Side-chain changes in a nanobody designed against N-acetyltransferase yhdJ

Target, the bacterial N-acetyltransferase yhdJ: MSTFRLSLIDSDRDYLACFNVMRELRPHLPDAATFTTQARRQAGQGYHLMAAWQGDLVMGLVGYRIQENLLYGRFLYVDDLVATADVRHQGLGGLLIEAMREEAQRQDCAHLVLDTALGNALAQRFYFRQGLLSKGLHFSQAL

Starting binder, a 112-residue nanobody (VHH): EVQLVESGGGLVQAGGSLRLSCVASGIPVERSIMAWYRQPPGNERDWVATILSSLTGYADSVKGRFTVSRDNAKNTLYLQMNSLEPEDTATYYCWDLWDNIWGQGTLVTVSS

In silico complex, binder last:
């Protein structure tokens, strides 16, 4: 059984409460106000953020979008997934992925899609255990 | 349109049991994250329990005493409340996370 409550984030106060946990995943974020501004702008482009809470403390986050392209049709893409070290052994990542699977099904998505770094073996192990398959390589170039 | 209607509240003596129901329309309960909240008199709403697929979560104050469940054929969410205490007195609300829809609430009063 889980002790986490779930909610979608849509207020400045709640975005601010998410910053320290998101920064664990995205250490380049300089401060909570900048994070909140960027997350709100991305919300206008379809970004959604779900938090898992214990009391008033955010313990985990999943950021996602519903997208469509010619390869996958309609799909849910997980942009961000992070749990604090204090709760990593409590199945919070699995809870958040299951919430994403349910939302994808509710939205008639054909796929749940994400990427993780080649150097992050623990994340790769986690995603394989959640039933995801490695289907390709991600390429990027700084410009 | 999603609608949620709670029922089953009432007066019960401490140590007693009560089962609340939340009938949903406009959405299948099995395709949503559903939760129970409660609002004690003069206080803010507090989280009680959540159900997602076959997974359940509980606030520490009700863990072991309350059980959330659903009946997909009746499109109904349940809260079984056992070993009730006066501190459990509140208006109980059903909530649908994805649509952010609340029911009207059902009052539970636990007397000592």
């Amino acid at each position: 059984m889980s002790t986490f409550r779930l909610s979608l984030i849509d207020s400045d106060r709640d975005y601010l409460a998410c910053f320290n946990v998101m920064r664990e995943l995205r250490p380049h974020l300089p401060d909570a106000a900048t994070f909140t501004t960027q997350a709100r702008r991305q919300a206008g482009q379809g970004y959604h953020l779900m938090a898992a809470w214990q009391g008033d403390l955010v313990m985990g986050l999943v950021g996602y979008r519903i997208q469509e392209n010619l390869l996958y049709g309609r799909f849910l893409y997980v942009d961000d997934l992070v749990a604090t070290a204090d709760v990593r052994h409590q199945g919070l990542g699995g809870l958040l992925i299951e919430a994403m699977r349910e939302e994808a099904q509710r939205q008639d998505c054909a796929h749940l899609v994400l990427d993780t770094a080649l150097g992050n073996a623990l994340a790769q192990r986690f995603y394989f255990r959640q039933g995801l398959l490695s289907k390709g390589l991600h390429f990027s170039q700084a410009l | 349109e999603v609608q949620l209607v709670e029922s089953g509240g009432g007066l019960v003596q401490a140590g007693g049991s009560l089962r609340l129901s939340c009938v949903a329309s406009g959405i299948p309960v099995e395709r949503s994250i559903m939760a129970w909240y409660r609002q004690p008199p003069g206080n803010e709403r507090d989280w009680v329990a959540t159900i997602l697929s076959s997974l359940t979560g509980y606030a520490d104050s009700v863990k072991g005493r309350f059980t959330v469940s659903r009946d997909n054929a009746k499109n109904t969410l349940y809260l079984q409340m056992n070993s009730l205490e006066p501190e459990d007195t509140a208006t109980y609300y059903c909530w649908d996370l994805w649509d952010n829809i609340w029911g009207q609430g059902t009052l539970v009063t636990v007397s000592s």

Residues are numbered sequentially along each chain, not by an antibody scheme. The site on the target comprises the N-terminal loop (M1 to F4), strand residues R5 to L8, M50 and Y64, and a helical face running from G94 to R106. That face mixes nonpolar L95 and A99 with charged E98, E102, E103 and R106. Every structure and binding effect described here is predicted by computation, not measured.

In the starting model, CDR1 places I33 against target A99 and hydrogen bonds through R31 to the backbone of target Q105. In CDR2, L52, S53 and L55 cover the helix around target E98, while Y58 pairs backbone to backbone with target S2. Framework W47 lies on target T3, F4 and R5. In CDR3, L97 and W98 rest on the strands, and D99 forms a salt bridge with target R106. Each trial changes the incumbent, the best design up to that point, and is compared with it.

Trial 1. L52F in CDR2 and L97F in CDR3 are together predicted to destabilize the complex greatly. In the incumbent, L52 sits against target E98, A99 and E102, and L97 against target L6, L8 and M50. The variant cannot be placed on the target with confidence, so its contacts are unknown. Phenylalanine keeps the hydrophobic character but is larger and more rigid, and may not fit at one or both positions. The starting design remains the incumbent.

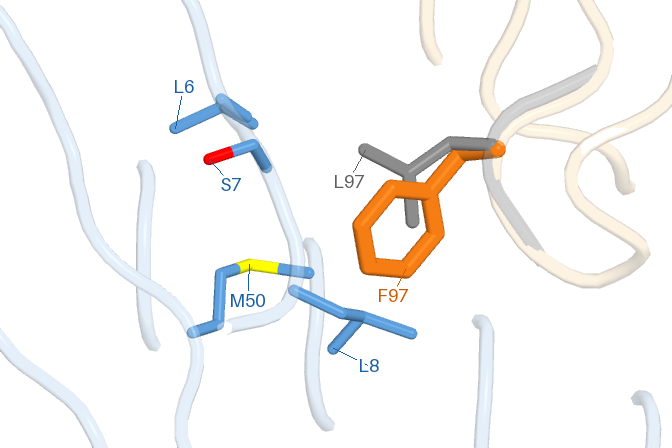
L97F near target L6, S7, L8 and M50, with the variant overlaid on the earlier pose; in the close-ups, old side chains are gray, new ones orange and target residues blue. Throughout, dashed lines are the polar contacts of just the one model drawn; the description keeps to bonds found in a majority of the models.

Trial 2. I33Y in CDR1 with L52R in CDR2 gives a large predicted loss. Both original residues touch target A99, and L52 also meets E98 and E102. Arginine might seem a match for those glutamates, but no reliable pose emerges. Two larger, more polar side chains may crowd the small nonpolar patch at A99. Neither change is kept.

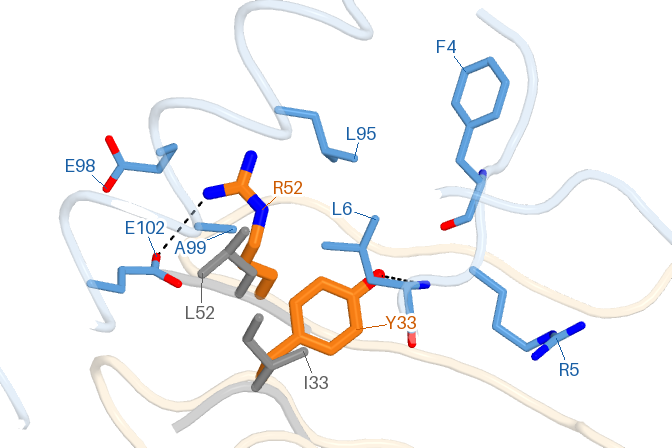
L52R and I33Y with target F4, R5, L6, L95, E98, A99 and E102.

Trial 3. I27W, L55W and W98N, one in each CDR, are predicted to destabilize the complex severely. I27 only grazes target R106, whereas L55 covers target L95 and E98, and W98 spans target L8, M50, E103 and R106. Asparagine cannot supply the broad surface of an indole ring, which is one plausible cause. With two new tryptophans and no dependable model, the effects cannot be separated. The incumbent stands.

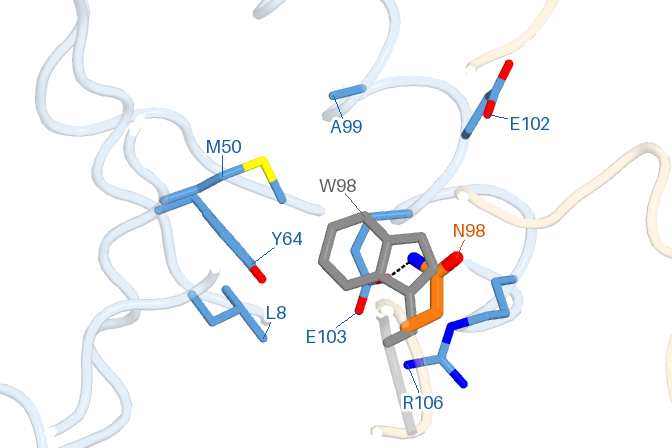
W98N with target L8, M50, Y64, A99, E102, E103 and R106.

Trial 4. S32A in CDR1, combined with G57Y and Y58D in CDR2, produces a large predicted loss. S32 and G57 have only marginal contact, with target E102 and S2 respectively, and Y58 makes the backbone hydrogen bond to S2. Aspartate could in principle keep that bond, so the old contacts offer no clear explanation, and the variant's placement is too uncertain to supply one. All three changes are dropped.

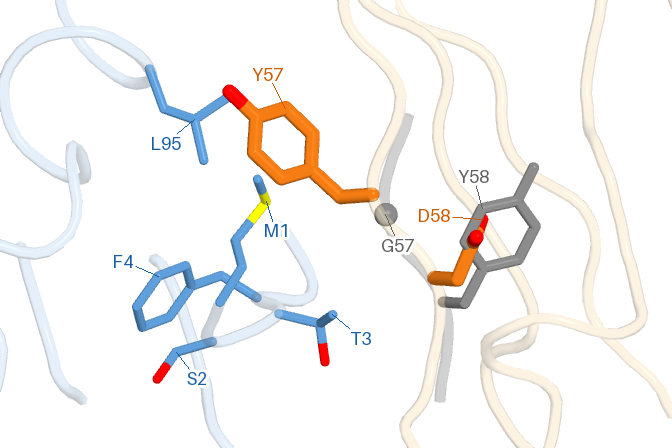
Y58D and G57Y with target M1, S2, T3, F4 and L95.

Trial 5. S53L and T56I in CDR2, with D99T in CDR3, are predicted to destabilize the complex strongly. S53 lies against target E98, T56 brushes target M1 and S2, and D99 pairs with target R106. The changes put a larger hydrophobic group beside a carboxylate and remove the charge needed for the salt bridge. Either could matter, but the variant has no trustworthy pose to show which. The incumbent is retained.

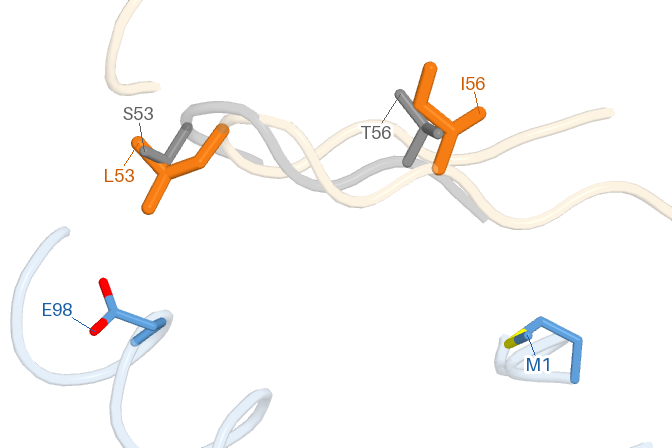
S53L and T56I with target M1 and E98.

Trial 6. For I27L in CDR1 and W98S in CDR3, the predicted loss is large. The first is a conservative exchange at the rim, near target R106. The second removes the ring that reaches from target L8 and M50 to E103 and R106. Again no convincing pose is found. Together with trial 3, this suggests that position 98 needs a large side chain, although position 27 changes in both variants. The starting design stays in place.

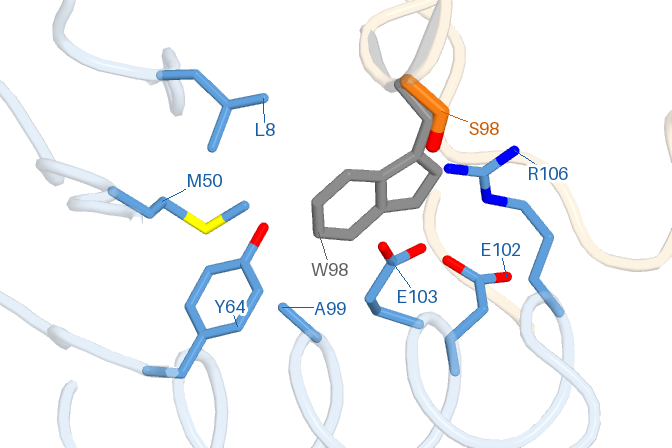
W98S near target L8, M50, Y64, A99, E102, E103 and R106, with the variant overlaid on the earlier pose.

Trial 7. I33L in CDR1 is predicted to stabilize the complex. I33 packs against target A99, while L33 touches it only lightly and hydrogen bonds through its backbone to target E102. Binder W98 also gains a hydrogen bond to E102. Leucine is the same size as isoleucine but branches farther from the backbone, which may let the loop settle differently against the helix. The gain belongs to this single change, and the variant becomes the incumbent.

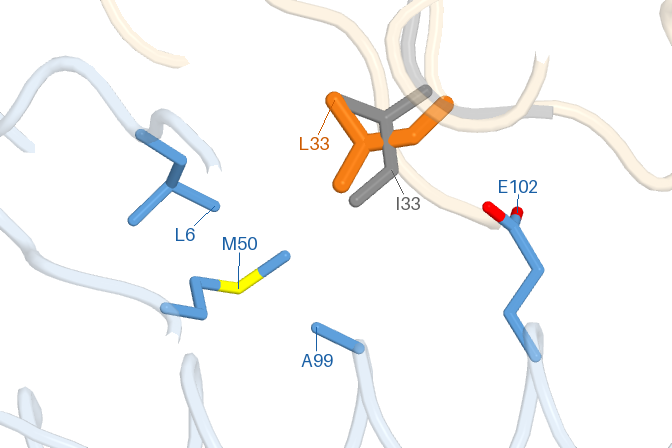
I33L with target L6, M50, A99 and E102.

Trial 8. R31H in CDR1, with L52V and G57Q in CDR2, gives a predicted gain. In the incumbent, R31 only skims the target, whereas H31 hydrogen bonds to target E102 and packs against Q105 and R106. V52 keeps target E98 and A99 and trades E102 for L95. Where G57 hardly reached target S2, Q57 hydrogen bonds to the backbone of target F4 and rests on L95. Nearby, binder S53 and L55 add packing, and Y58 bonds through its backbone to target T3. The backbone bonds from binder L33 to E102 and from binder T56 to S2 are lost, as is the contact of W47 with T3. The new polar side-chain contacts probably help outweigh these losses, but no change is isolated. All three are carried forward.

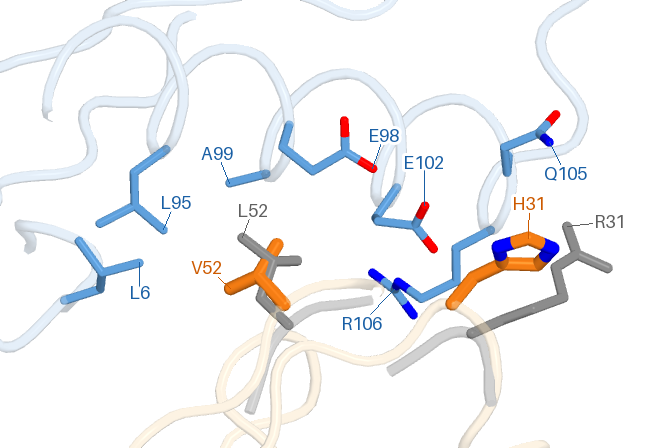
L52V and R31H with target L6, L95, E98, A99, E102, Q105 and R106.

Trial 9. E30L in CDR1 and S53G in CDR2 are predicted to stabilize the complex. E30 is in slight contact with target E102, and L30 makes no persistent contact. G53 gives up the serine's hydrogen bond to target E98 and most of its packing on E98 and E102. In exchange, the backbone of neighboring S54 bonds to E98, and V52 shifts from target L95 and E98 toward E102. Glycine may let the turn present its backbone to the helix, and removing E30 may ease repulsion from the acidic face. This variant is the new incumbent.

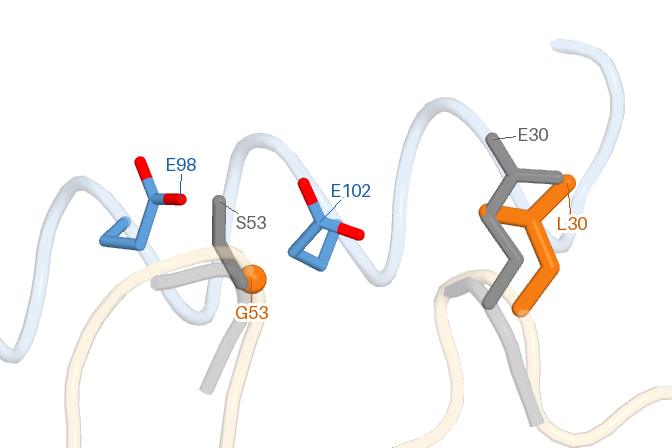
S53G and E30L with target E98 and E102.

Trial 10. L55G in CDR2 brings a large predicted loss. L55 packs on target L95 and E98, while G55 holds no steady contact, and the binder's pose shifts. Because this is the only change, it suggests that a side chain covering this part of the helix helps hold the nanobody in place. L55 is retained.

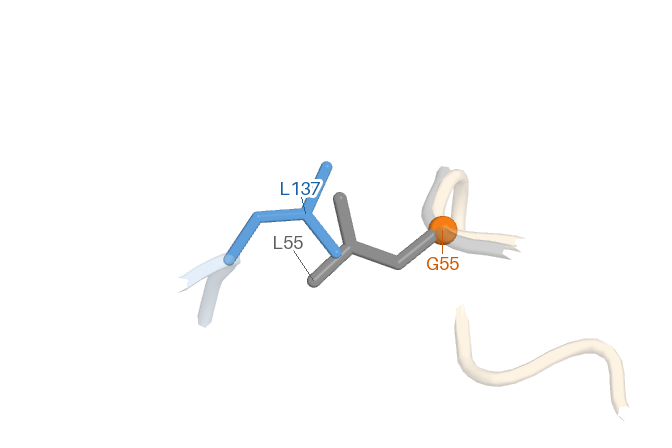
L55G with target L137, the old binder overlaid on the new pose.

Trial 11. L33M, Y58S and D99W, one per CDR, are predicted to destabilize the complex substantially. M33 packs against target M50 and A99, which L33 only brushes. S58 preserves the backbone bond to target T3, and W99 replaces the salt bridge to target R106 with a glancing contact. Binder V52 gains packing on target E98 and W98 on target Y64, but the S54 bond to E98 disappears. The added packing may not make up for the polar contacts lost. The incumbent is unchanged.

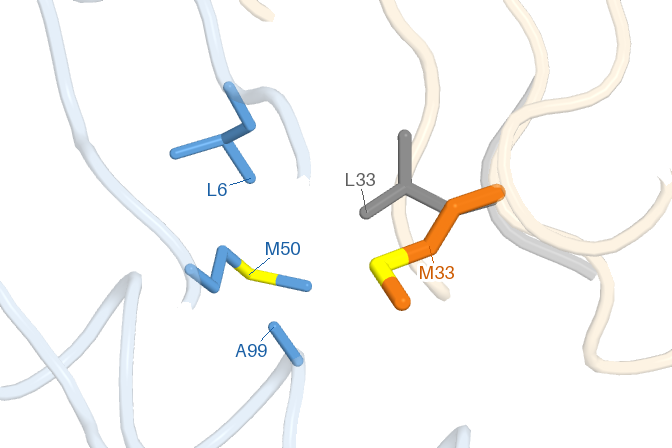
L33M with target L6, M50 and A99.

Trial 12. L55P in CDR2, with L97V and D99E in CDR3, results in a large predicted loss. Proline restricts the backbone and shortens the side chain that covers target L95 and E98. Valine has less reach than L97, which lies across target L6, S7, L8 and M50. Glutamate keeps the charge facing target R106 but lengthens its tether. No pose is reliable enough to distinguish these possibilities, and none of the changes is adopted.

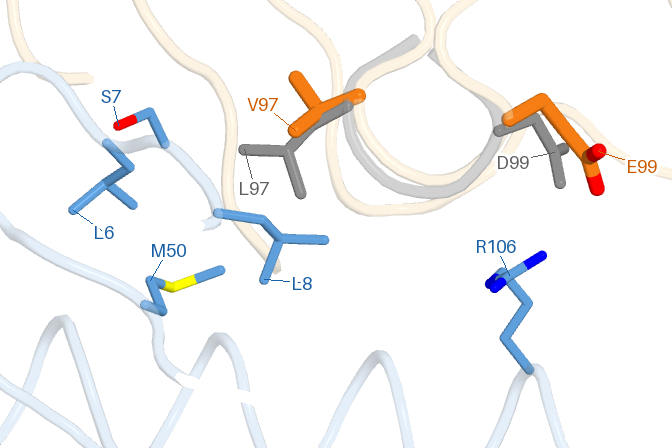
L97V and D99E near target L6, S7, L8, M50 and R106, with the variant overlaid on the earlier pose.

Trial 13. H31R, V52L and G53S, which restore three starting residues, are predicted to destabilize the complex markedly. R31 loses the histidine's hydrogen bond to target E102 and its close packing on E102, Q105 and R106. L52 adds contact with target E98, and S53 bonds to E98 again while the S54 backbone bond is lost. Binder L33 and W98 also regain their bonds to E102. The result supports H31, V52 and G53 as a set, and suggests that which groups engage the glutamates matters more than simply adding bonds. The incumbent holds.

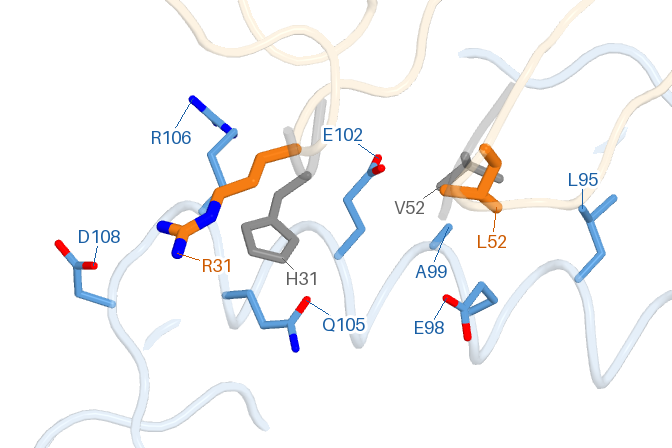
V52L and H31R with target L95, E98, A99, E102, Q105, R106 and D108.

Trial 14. M34L in CDR1, L55K in CDR2 and D99N in CDR3 yield a predicted gain. Neither residue at position 34 contacts the target steadily. K55 keeps the leucine's packing on target L95 and E98 and extends it to G94. Its methylene chain can plausibly stand in for leucine while adding positive charge near an acidic surface, though no salt bridge is seen. N99 only grazes target R106, so the salt bridge made by D99 is dispensable in this combination. All three changes enter the incumbent.

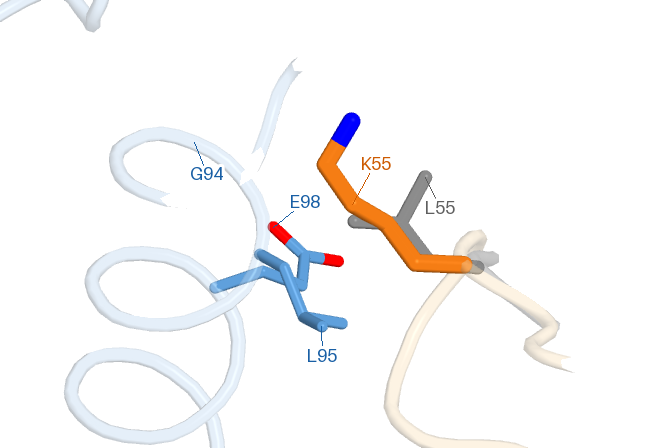
L55K with target G94, L95 and E98.

Trial 15. G53K and Q57Y, both in CDR2, are predicted to destabilize the complex sharply. G53 scarcely touches target E98 and E102, whereas K53 packs on both and forms a salt bridge with E98. However, the S54 backbone bond to E98 is lost, and V52 moves from target A99 and E102 to L95 and E98. Y57 keeps the contact with target L95 but loses the glutamine's hydrogen bond and packing at F4. The salt bridge apparently does not compensate for these losses, and both changes are discarded.

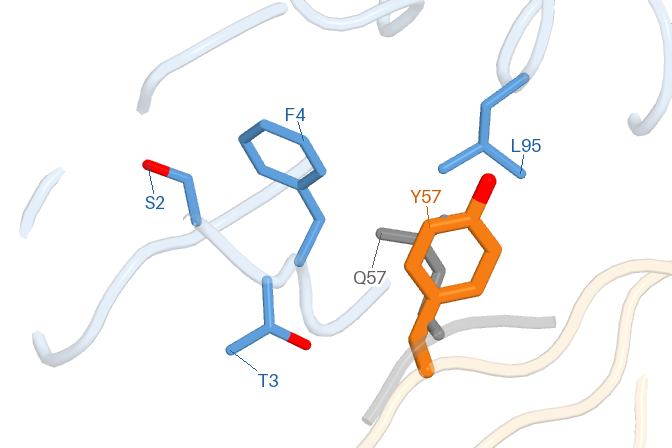
Q57Y with target S2, T3, F4 and L95.

The best design overall is that of trial 14, carrying E30L, R31H, I33L, M34L, L52V, S53G, L55K, G57Q and D99N. It shows a large predicted gain over the start, and its interface is modelled with confidence.

Final binder: EVQLVESGGGLVQAGGSLRLSCVASGIPVLHSLLAWYRQPPGNERDWVATIVGSKTQYADSVKGRFTVSRDNAKNTLYLQMNSLEPEDTATYYCWDLWNNIWGQGTLVTVSS

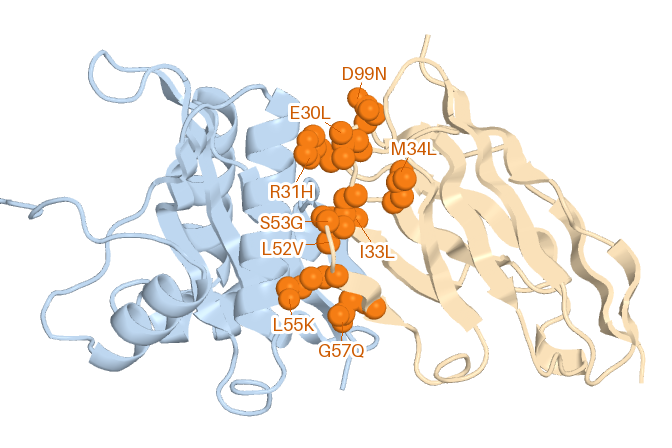
The whole final complex, with the target pale blue, the binder pale orange and side chains that differ from the start as orange spheres.

Against this target, the predictions favor a hydrophobic CDR3 anchor, with leucine at binder position 97 on target L6 to L8 and M50, and tryptophan at 98 reaching across to the helix. Along that helix, they favor histidine at 31 to bond with target E102, leucine at 33 beside target L6, and a compact valine at 52 over target A99. Glycine at 53 accompanies a backbone bond from S54 to target E98, which is missing from each later variant with a resolved change in that bond, and all of those show predicted losses. Position 55 appears to need a side chain with aliphatic reach, such as leucine or lysine, over target L95 and E98. Glutamine at 57 bonds to the backbone of target F4, while framework Y37, W47 and K63 cover target T3 to R5.

The predictions most directly disfavor stripping the side chain from position 55. They also weigh against small polar residues at 98, replacing L97, bulky residues at 33, 52 or 53, and tyrosine at 57, although these appear only alongside other changes. A salt bridge to target E98 does not ensure a predicted gain, and one to target R106 is not required.